# Substitutions in a minibinder against a Saprospirales glyoxalase

The target was a glyoxalase from Saprospirales.

Target sequence: MSDSRTPQLLHLRPPVPVVLSDGMSEAERFQNTTLRPILKFQNDLLVAVFRQYIRQHKNVFASLSRAKKEAYIDHALRQDIPFRNGLIGTIVGHFTTEEYGRYLEQENELRRRIVDLLARRLKDQILNTGY

Starting binder sequence: DDDDDDEDFDSELWDLLLDYFFQRAKKNGFSEEELDKFFDDLMFLLEFIKKNRKKSPKEALKAFKKFIKKEDFSPSSLDIFIKLFVKFKQ

Predicted structure:
């Protein structure tokens, strides 16, 4: 299936150091070649979306210790399913149709990997740069 | 399906618990440690409600009585636990 967006989508992606090995699973390969570049490209949007989520919850986040801020981020991304699904959509929306087909072959594992990467990135971006 | 309804319920429950935390945090007289404890207590309640939402009222009450006897819940957390249990067992 052709996808007229493919050149533009690939062009948007910033370089990311990629370590590939023969022992790497297909899911890990997809994570390193596709997910990490898209997440890096989307970084400013992801931070803005999460800051709005915080505001929508009366800025409770600001009142939490660092350890509880981490728990808040984990809960929002892993247990607040409508919010999590919206964020996953911001990543999947940047797949080519070929990549979407590969994603569907391992959808449950790759969704978990997307959430893990989102949580790690938001903790770094929100907690290490000052909320 | 039922899972979709559960997802909306869980999100609304999260919103409600954060509002309880907000109301506590804006009052004077609570240390960071006390607020952290309150947040932890609310998270335990969240997990309890999620695990027990499909139980009959009788079974849910039995589980709730065991839940509130767990050590270290503050009196103010227990008050909220009782209010929310009553609200969600229609």
């Amino acid at each position: 299936m052709s996808d007229s967006r493919t050149p533009q989508l690939l062009h948007l992606r910033p370089p990311v150091p990629v370590v590939l090995s023969d022992g790497m699973s297909e899911a890990e390969r997809f994570q390193n070649t596709t997910l990490r570049p898209i997440l890096k490209f989307q970084n400013d949007l992801l931070v803005a979306v999460f800051r709005q989520y915080i505001r929508q919850h009366k800025n409770v986040f600001a009142s939490l210790s660092r350890a509880k801020k981490e728990a808040y981020i984990d809960h929002a991304l892993r247990q607040d399913i409508p919010f999590r699904n919206g964020l996953i959509g911001t990543i999947v929306g940047h797949f080519t149709t070929e990549e979407y087909g590969r994603y569907l072959e391992q959808e449950n594992e790759l969704r978990r990997r997307i959430v893990d990467l989102l949580a790690r990135r938001l903790k770094d971006q929100i907690l290490n740069t000052g909320y | 399906d039922d899972d979709d309804d559960d997802e909306d319920f869980d999100s609304e429950l999260w919103d409600l618990l954060l509002d309880y935390f907000f109301q506590r945090a804006k009052k004077n007289g609570f240390s960071e440690e006390e607020l952290d404890k309150f947040f932890d207590d609310l998270m335990f309640l969240l997990e309890f409600i999620k695990k027990n939402r499909k139980k009959s009222p009788k079974e849910a009450l039995k589980a709730f009585k065991k839940f509130i006897k767990k050590e270290d819940f503050s009196p103010s957390s227990l008050d909220i636990f009782i209010k929310l249990f009553v609200k969600f067992k229609q």

All structures and binding effects described here were computed, and none was measured.

## Candidate 1: Q23I, D36I and K50E

Together, Q23I, D36I and K50E lowered predicted affinity sharply, so the starting design remained the incumbent. On binder helix 2, D36 had hydrogen-bonded to target S65 and rested against K68, while K50 had hydrogen-bonded to target Q79. Q23, on helix 1, had only grazed target K58. Isoleucine cannot supply aspartate's hydrogen bond, a plausible cost, but the candidate had no reliable placement and the substitutions could not be separated.

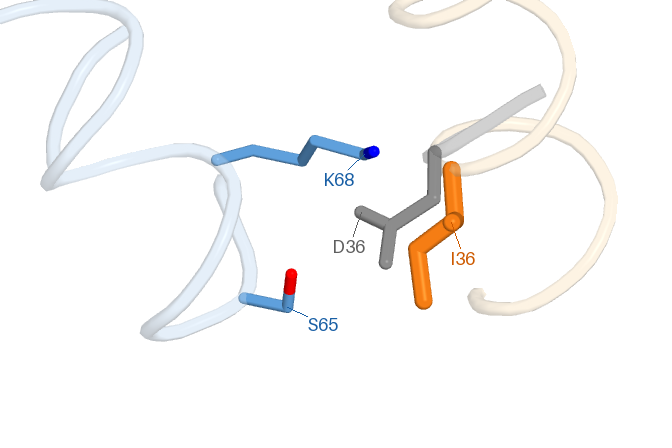
D36I beside target S65 and K68, overlaid on the earlier pose, with the old side chain gray, the new one orange and target residues blue. In every panel, a dashed line is a polar contact in that particular model; the text follows the consensus of the predictions, so the two can differ.

## Candidate 2: E7A and W14Y

Pairing E7A with W14Y on helix 1 was predicted to be very harmful. In the incumbent, E7 lay against target I81, and W14 hydrogen-bonded to target Y53 while packing against Y72 and H75. Both replacements were smaller and could have given up contact surface, but no convincing complex emerged to show which mattered.

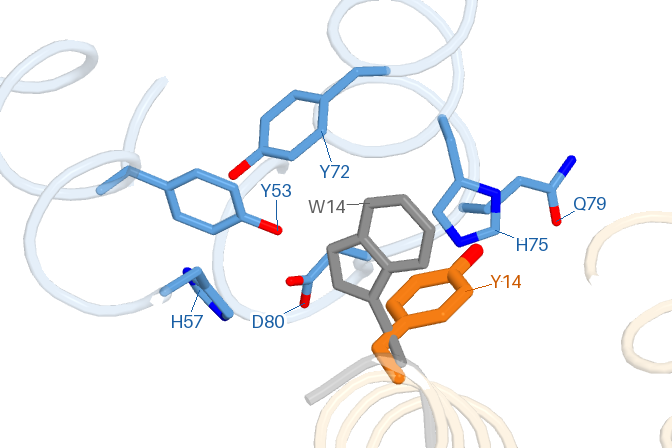
W14Y overlaid on the earlier pose, among target Y53, H57, Y72, H75, Q79 and D80.

## Candidate 3: W14Y

W14Y alone gave much lower predicted affinity and left the binding mode uncertain, so it could account for the previous result without E7A. Tyrosine is aromatic and can donate a hydrogen bond, but its ring is smaller and its donor sits elsewhere. It probably could not reach target Y53 while covering Y72 and H75 as the indole had.

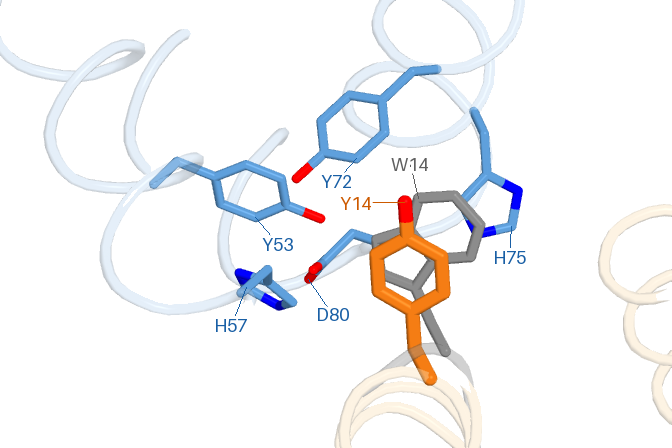
W14Y with target Y53, H57, Y72, H75 and D80.

## Candidate 4: L18Q and L46H

With L18Q and L46H, predicted affinity was higher, and this candidate became the incumbent. On helix 1, Q18 kept leucine's packing against target H57 and Y72 and added a hydrogen bond to Y72. On helix 2, H46 kept the contact with target H75, hydrogen-bonded to it and also reached Q79. Neighboring packing shifted: binder W14 traded target Y72 for D80, binder F39 traded target K68 for V60, and binder M43 gained target A71.

Both leucines had faced rings bearing polar groups, which may explain why side chains able to pack and hydrogen-bond suited this surface. Neither substitution was tested alone.

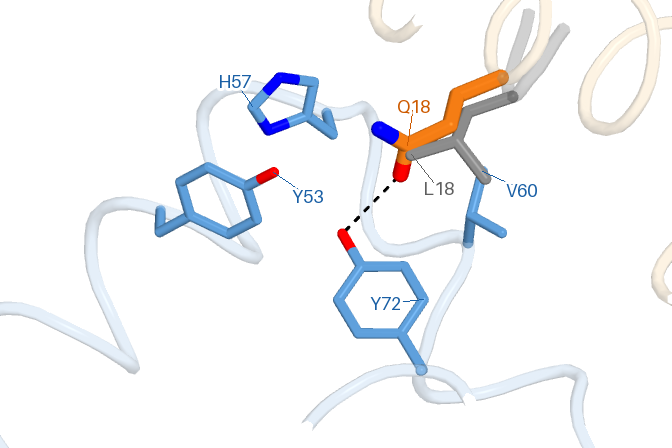
L18Q with target Y53, H57, V60 and Y72.

## Candidate 5: E7L, F39Y and E47L

Predicted affinity fell far below the new incumbent's with E7L, F39Y and E47L. Binder F39, on helix 2, had occupied a largely hydrophobic patch formed by target V60, L64 and Y72, where an added hydroxyl might be hard to accommodate. The leucines also removed charges from E7, beside target I81 and P82, and from E47, beside target H75 and Q79. Without a dependable structure, the cause stayed unresolved.

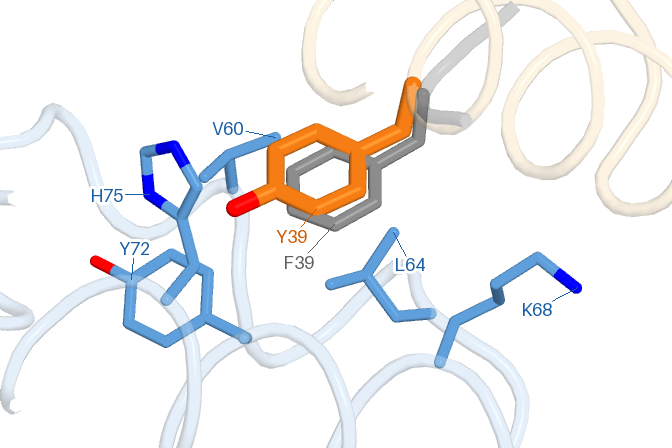
F39Y with target V60, L64, K68, Y72 and H75.

## Candidate 6: F22A, D36V and M43L

The combination of F22A, D36V and M43L was predicted to be severely harmful, and no credible pose was found. Alanine removed the helix 1 ring that had lain against target K58. Valine could not reproduce the hydrogen bonds from D36 to the side chain and backbone of target S65, and leucine introduced a branch where methionine had fitted against target A71 and H75. Any of these could have contributed.

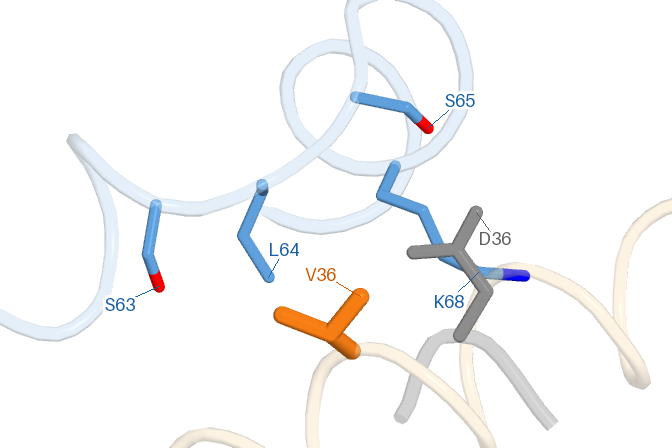
D36V beside target S63, L64, S65 and K68.

## Candidate 7: D15L, F21I and D36N

Introducing D15L, F21I and D36N made predicted affinity much lower. On helix 1, D15 had touched target H57, and F21 had covered target V60, S63 and L64. Asparagine at binder position 36 preserved aspartate's size but lacked its negative charge near target K68. That may have mattered, although the complex was too uncertain to distinguish it from the changes in shape on helix 1.

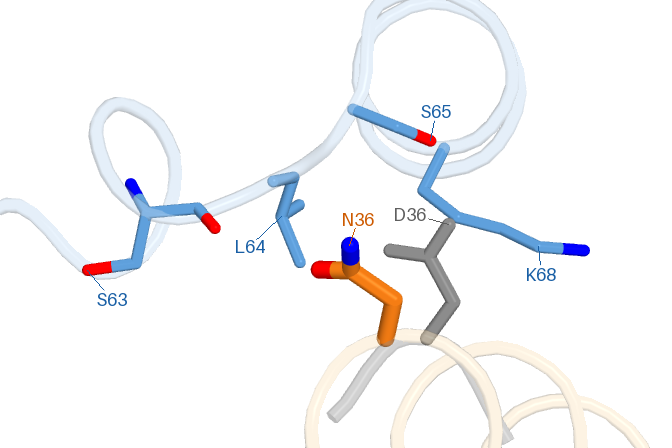
D36N overlaid on the earlier pose, beside target S63, L64, S65 and K68.

## Candidate 8: W14N and D19W

W14N with D19W was predicted to do substantial harm, and the binder could not be placed reliably. Asparagine was probably too small to replace an indole spanning target Y53, H75 and D80, consistent with the W14Y result. Further along helix 1, D19W replaced the salt-bridge partner of target K58 with a bulky neutral ring, another possible penalty.

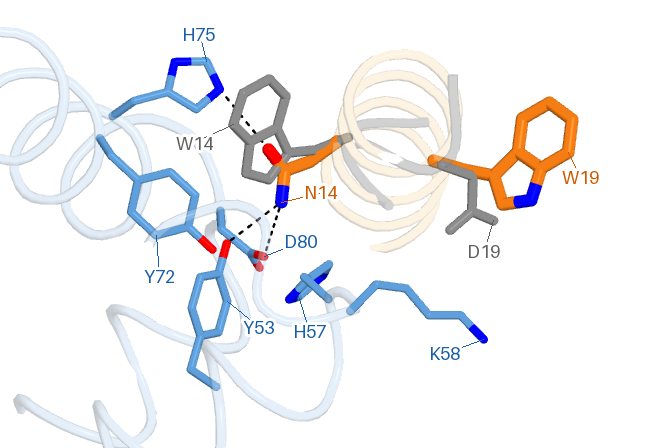
W14N and D19W with target Y53, H57, K58, Y72, H75 and D80.

## Candidate 9: F22Y and M43F

The candidate carrying F22Y and M43F had far lower predicted affinity. Binder F22 had contacted target K58, and binder M43 had lain over target A71 and H75. A rigid phenyl ring may have fitted poorly where flexible methionine sat, but there was no trustworthy pose to confirm this or to rule out the new hydroxyl at position 22.

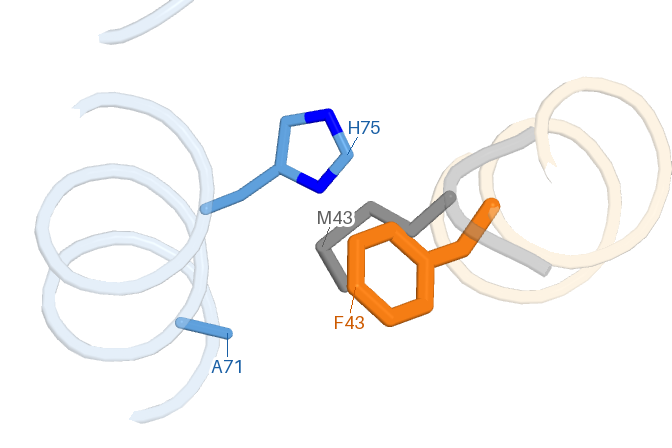
M43F beside target A71 and H75.

## Candidate 10: F21E

On its own, F21E was predicted to be strongly harmful. Phenylalanine had covered target V60, S63 and L64, whereas glutamate made no lasting target contact. Binder F22 shifted from target K58 to V60 and S63, binder D19 still touched K58 but lost its salt bridge, and binder E32 left target S65. A carboxylate apparently suited this mostly nonpolar patch so poorly that the surrounding interface rearranged.

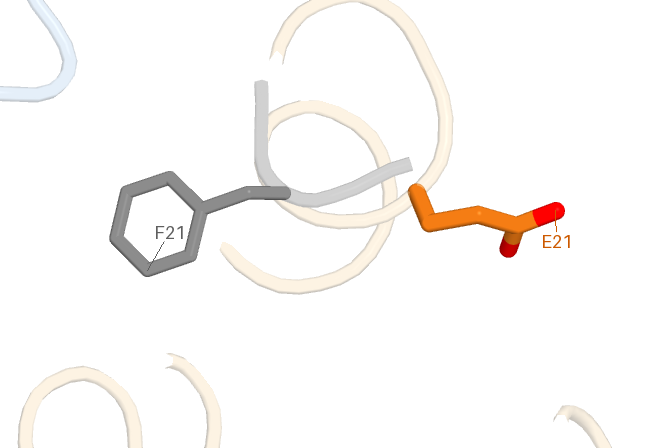
F21E with the old binder overlaid on the new pose and no target residue near enough to draw.

## Candidate 11: E7D

Shortening a helix 1 side chain through E7D raised predicted affinity, and the substitution was carried forward. Aspartate kept the charge and lay against target I81 and P82, just as glutamate had. The contacts did not explain the gain.

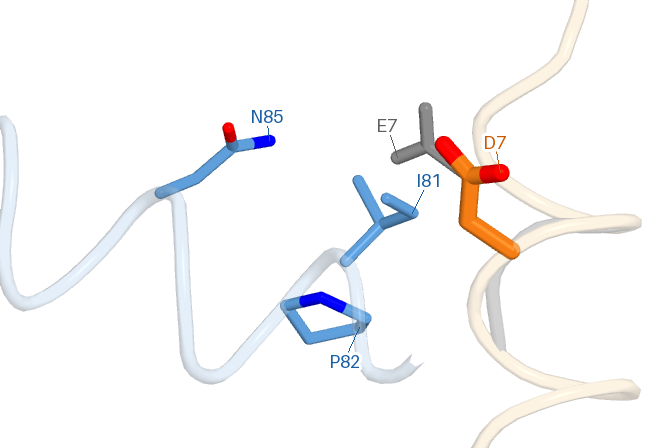
E7D near target I81, P82 and N85.

## Candidate 12: D15A, E32Q and D40E

D15A, E32Q and D40E were jointly predicted to be helpful, and all three entered the incumbent. On helix 2, Q32 stayed against target S65 and added a hydrogen bond to the backbone of S63. Its amide can donate to a backbone carbonyl, which a charged glutamate cannot.

Other contacts diminished. A15 only brushed target H57, E40 still lay against target K68 but without the salt bridge, and binder F21 lost target L64. The new hydrogen bond was an attractive explanation for the net gain, though E32Q was never isolated.

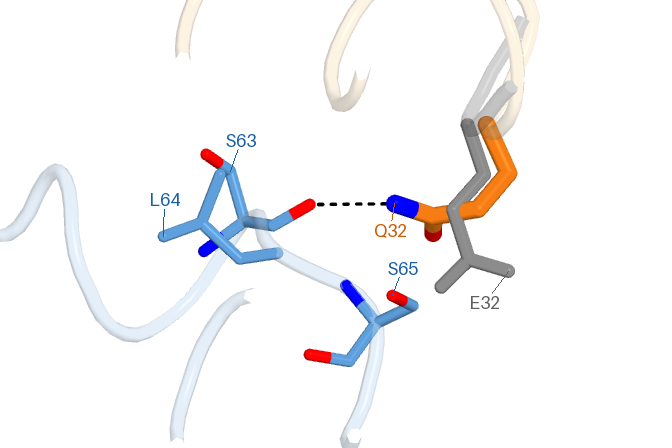
E32Q beside target S63, L64 and S65.

## Candidate 13: D19A, F21M and L84A

Predicted affinity was lower with D19A, F21M and L84A, and the incumbent stood. A19 gave up the salt bridge to target K58 and scarcely reached it. M21 kept phenylalanine's contact with target V60, although binder Q18 lost its own. Position 84, on helix 4, had no persistent target contact before or after. The missing salt bridge was a plausible cause, but altered packing or an effect of L84A on the binder's fold remained possible.

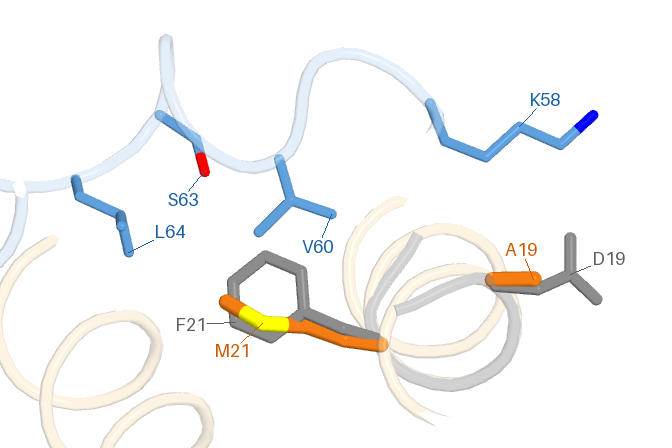
F21M and D19A with target K58, V60, S63 and L64.

## Candidate 14: D8Q, F22H and K50V

The set D8Q, F22H and K50V was predicted to be harmless, but offered no advantage and was not kept. Binder position 8 remained at the fringe of target P82. H22 lay against target K58 as phenylalanine had, suggesting that another flat ring could serve there. V50 lost lysine's hydrogen bonds to the side chain and backbone of target Q79, with no evident net cost.

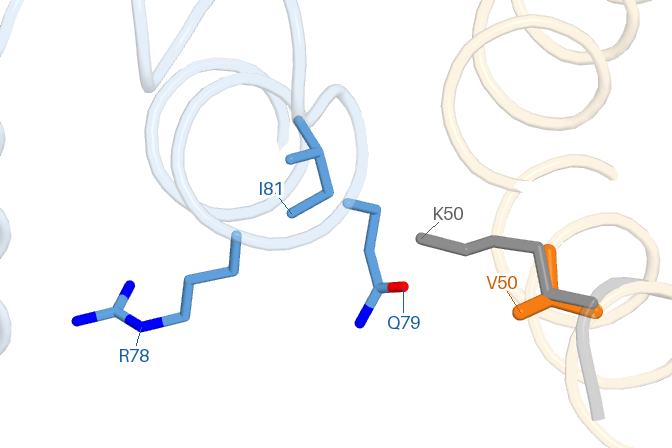
K50V near target R78, Q79 and I81.

## Candidate 15: K27R and A63G

K27R and A63G left predicted affinity essentially unchanged, and neither was adopted. These positions, on binder helices 1 and 3, made no sustained contact with the target in either design, which fitted the neutral result.

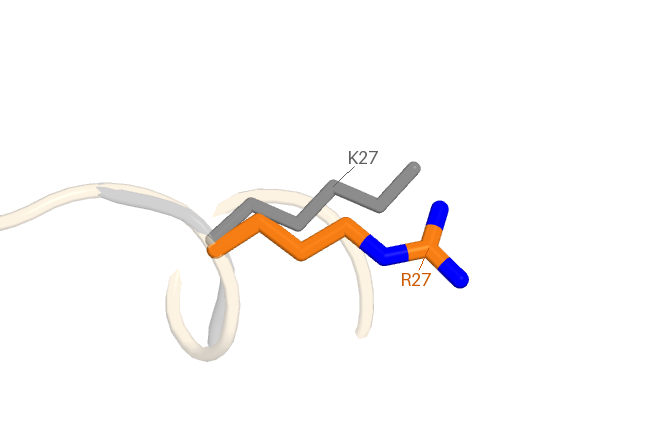
K27R, with no target residue near enough to draw.

## Candidate 16: D8Q and K50V

D8Q and K50V, this time with F22 retained, were predicted to be harmless and did not displace the incumbent. Q8 again skimmed target P82, and V50 again lost the hydrogen bonds to target Q79. Those bonds were probably worth little, perhaps because water can satisfy the same groups. Comparison with candidate 14 also suggested that F22H was close to neutral.

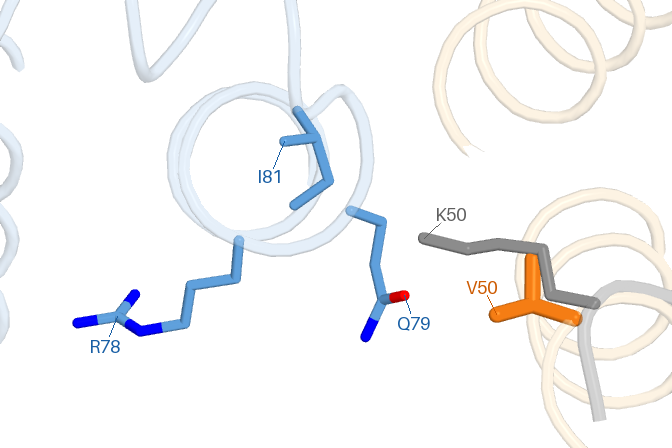
K50V with target R78, Q79 and I81.

## Candidate 17: F22T, F39Q and E47D

Combining F22T, F39Q and E47D lowered predicted affinity steeply and yielded no well-defined complex. Threonine removed the ring beside target K58, and glutamine put a polar amide where F39 had met target V60, L64 and Y72. Aspartate shortened a side chain that had hydrogen-bonded to target H75 and touched Q79. As in candidate 5, positions 39 and 47 changed together, so their effects could not be told apart.

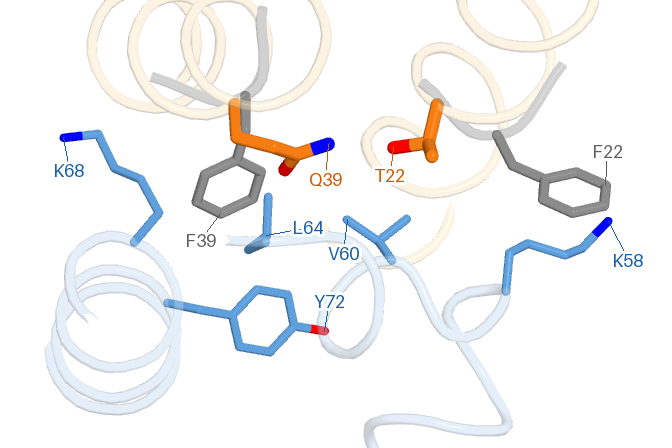
F39Q and F22T overlaid on the earlier pose, with target K58, V60, L64, K68 and Y72.

## Candidate 18: F21M

By itself, F21M gave about the same predicted affinity as the incumbent and was not carried forward. Methionine preserved the packing against target V60, while binder Q18 lost contact with that valine and binder D19 gained packing against target K58. Set beside F21E, this suggested that position 21 needed nonpolar surface more than aromaticity. It also pointed to D19A or L84A, alone or in combination with the other substitutions, as the source of the loss in candidate 13.

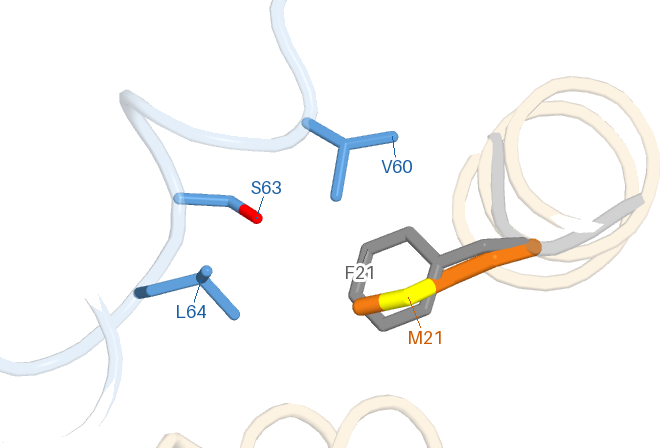
F21M beside target V60, S63 and L64.

## The final design: E7D, D15A, L18Q, E32Q, D40E and L46H

Candidate 12 was the best design overall, with a confidently modelled interface and much higher predicted affinity than the starting binder.

Final binder sequence: DDDDDDDDFDSELWALLQDYFFQRAKKNGFSQEELDKFFEDLMFLHEFIKKNRKKSPKEALKAFKKFIKKEDFSPSSLDIFIKLFVKFKQ

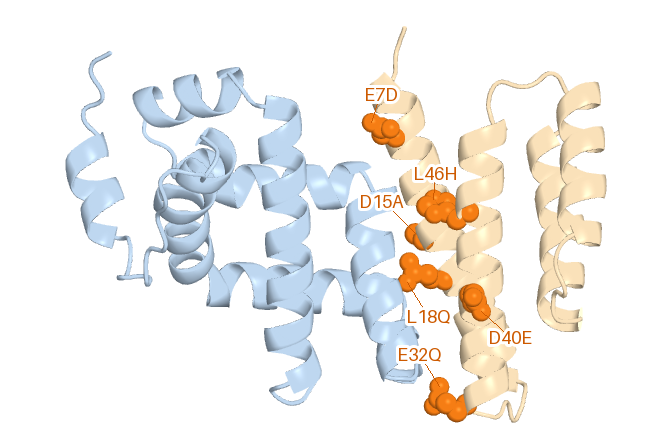
The final complex, with the target pale blue, the binder pale orange and side chains that differ from the start as orange spheres.

## What this target wants from a binder

The predictions favored two helices presenting large nonpolar side chains among well-placed polar groups. The clearest evidence was for tryptophan at binder position 14, against target H75 in the final model, and for phenylalanine or methionine at 21, against target V60. Binder F39 over target V60, L64 and Y72, M43 over target A71 and H75, and phenylalanine or histidine at 22 beside target K58 completed the main packing.

Among polar residues, the predictions favored binder Q18 and H46 together, hydrogen-bonding to target Y72 and H75, and binder Q32, introduced with A15 and E40, reaching the backbone of target S63. Aspartate was preferred to glutamate at binder position 7. The binder's acidic D19, D36 and E47, facing target K58, S65 and H75 respectively, looked worth preserving, although they, like F39 and M43, were only changed alongside other residues. Binder K50 appeared dispensable despite its hydrogen bonds.

The substitutions most clearly predicted to harm binding were shrinking W14, even to tyrosine, and placing a negative charge at 21. More tentatively, the predictions argued against adding polarity at 39, removing the carboxylate at 36, or putting a branched or rigid side chain at 43.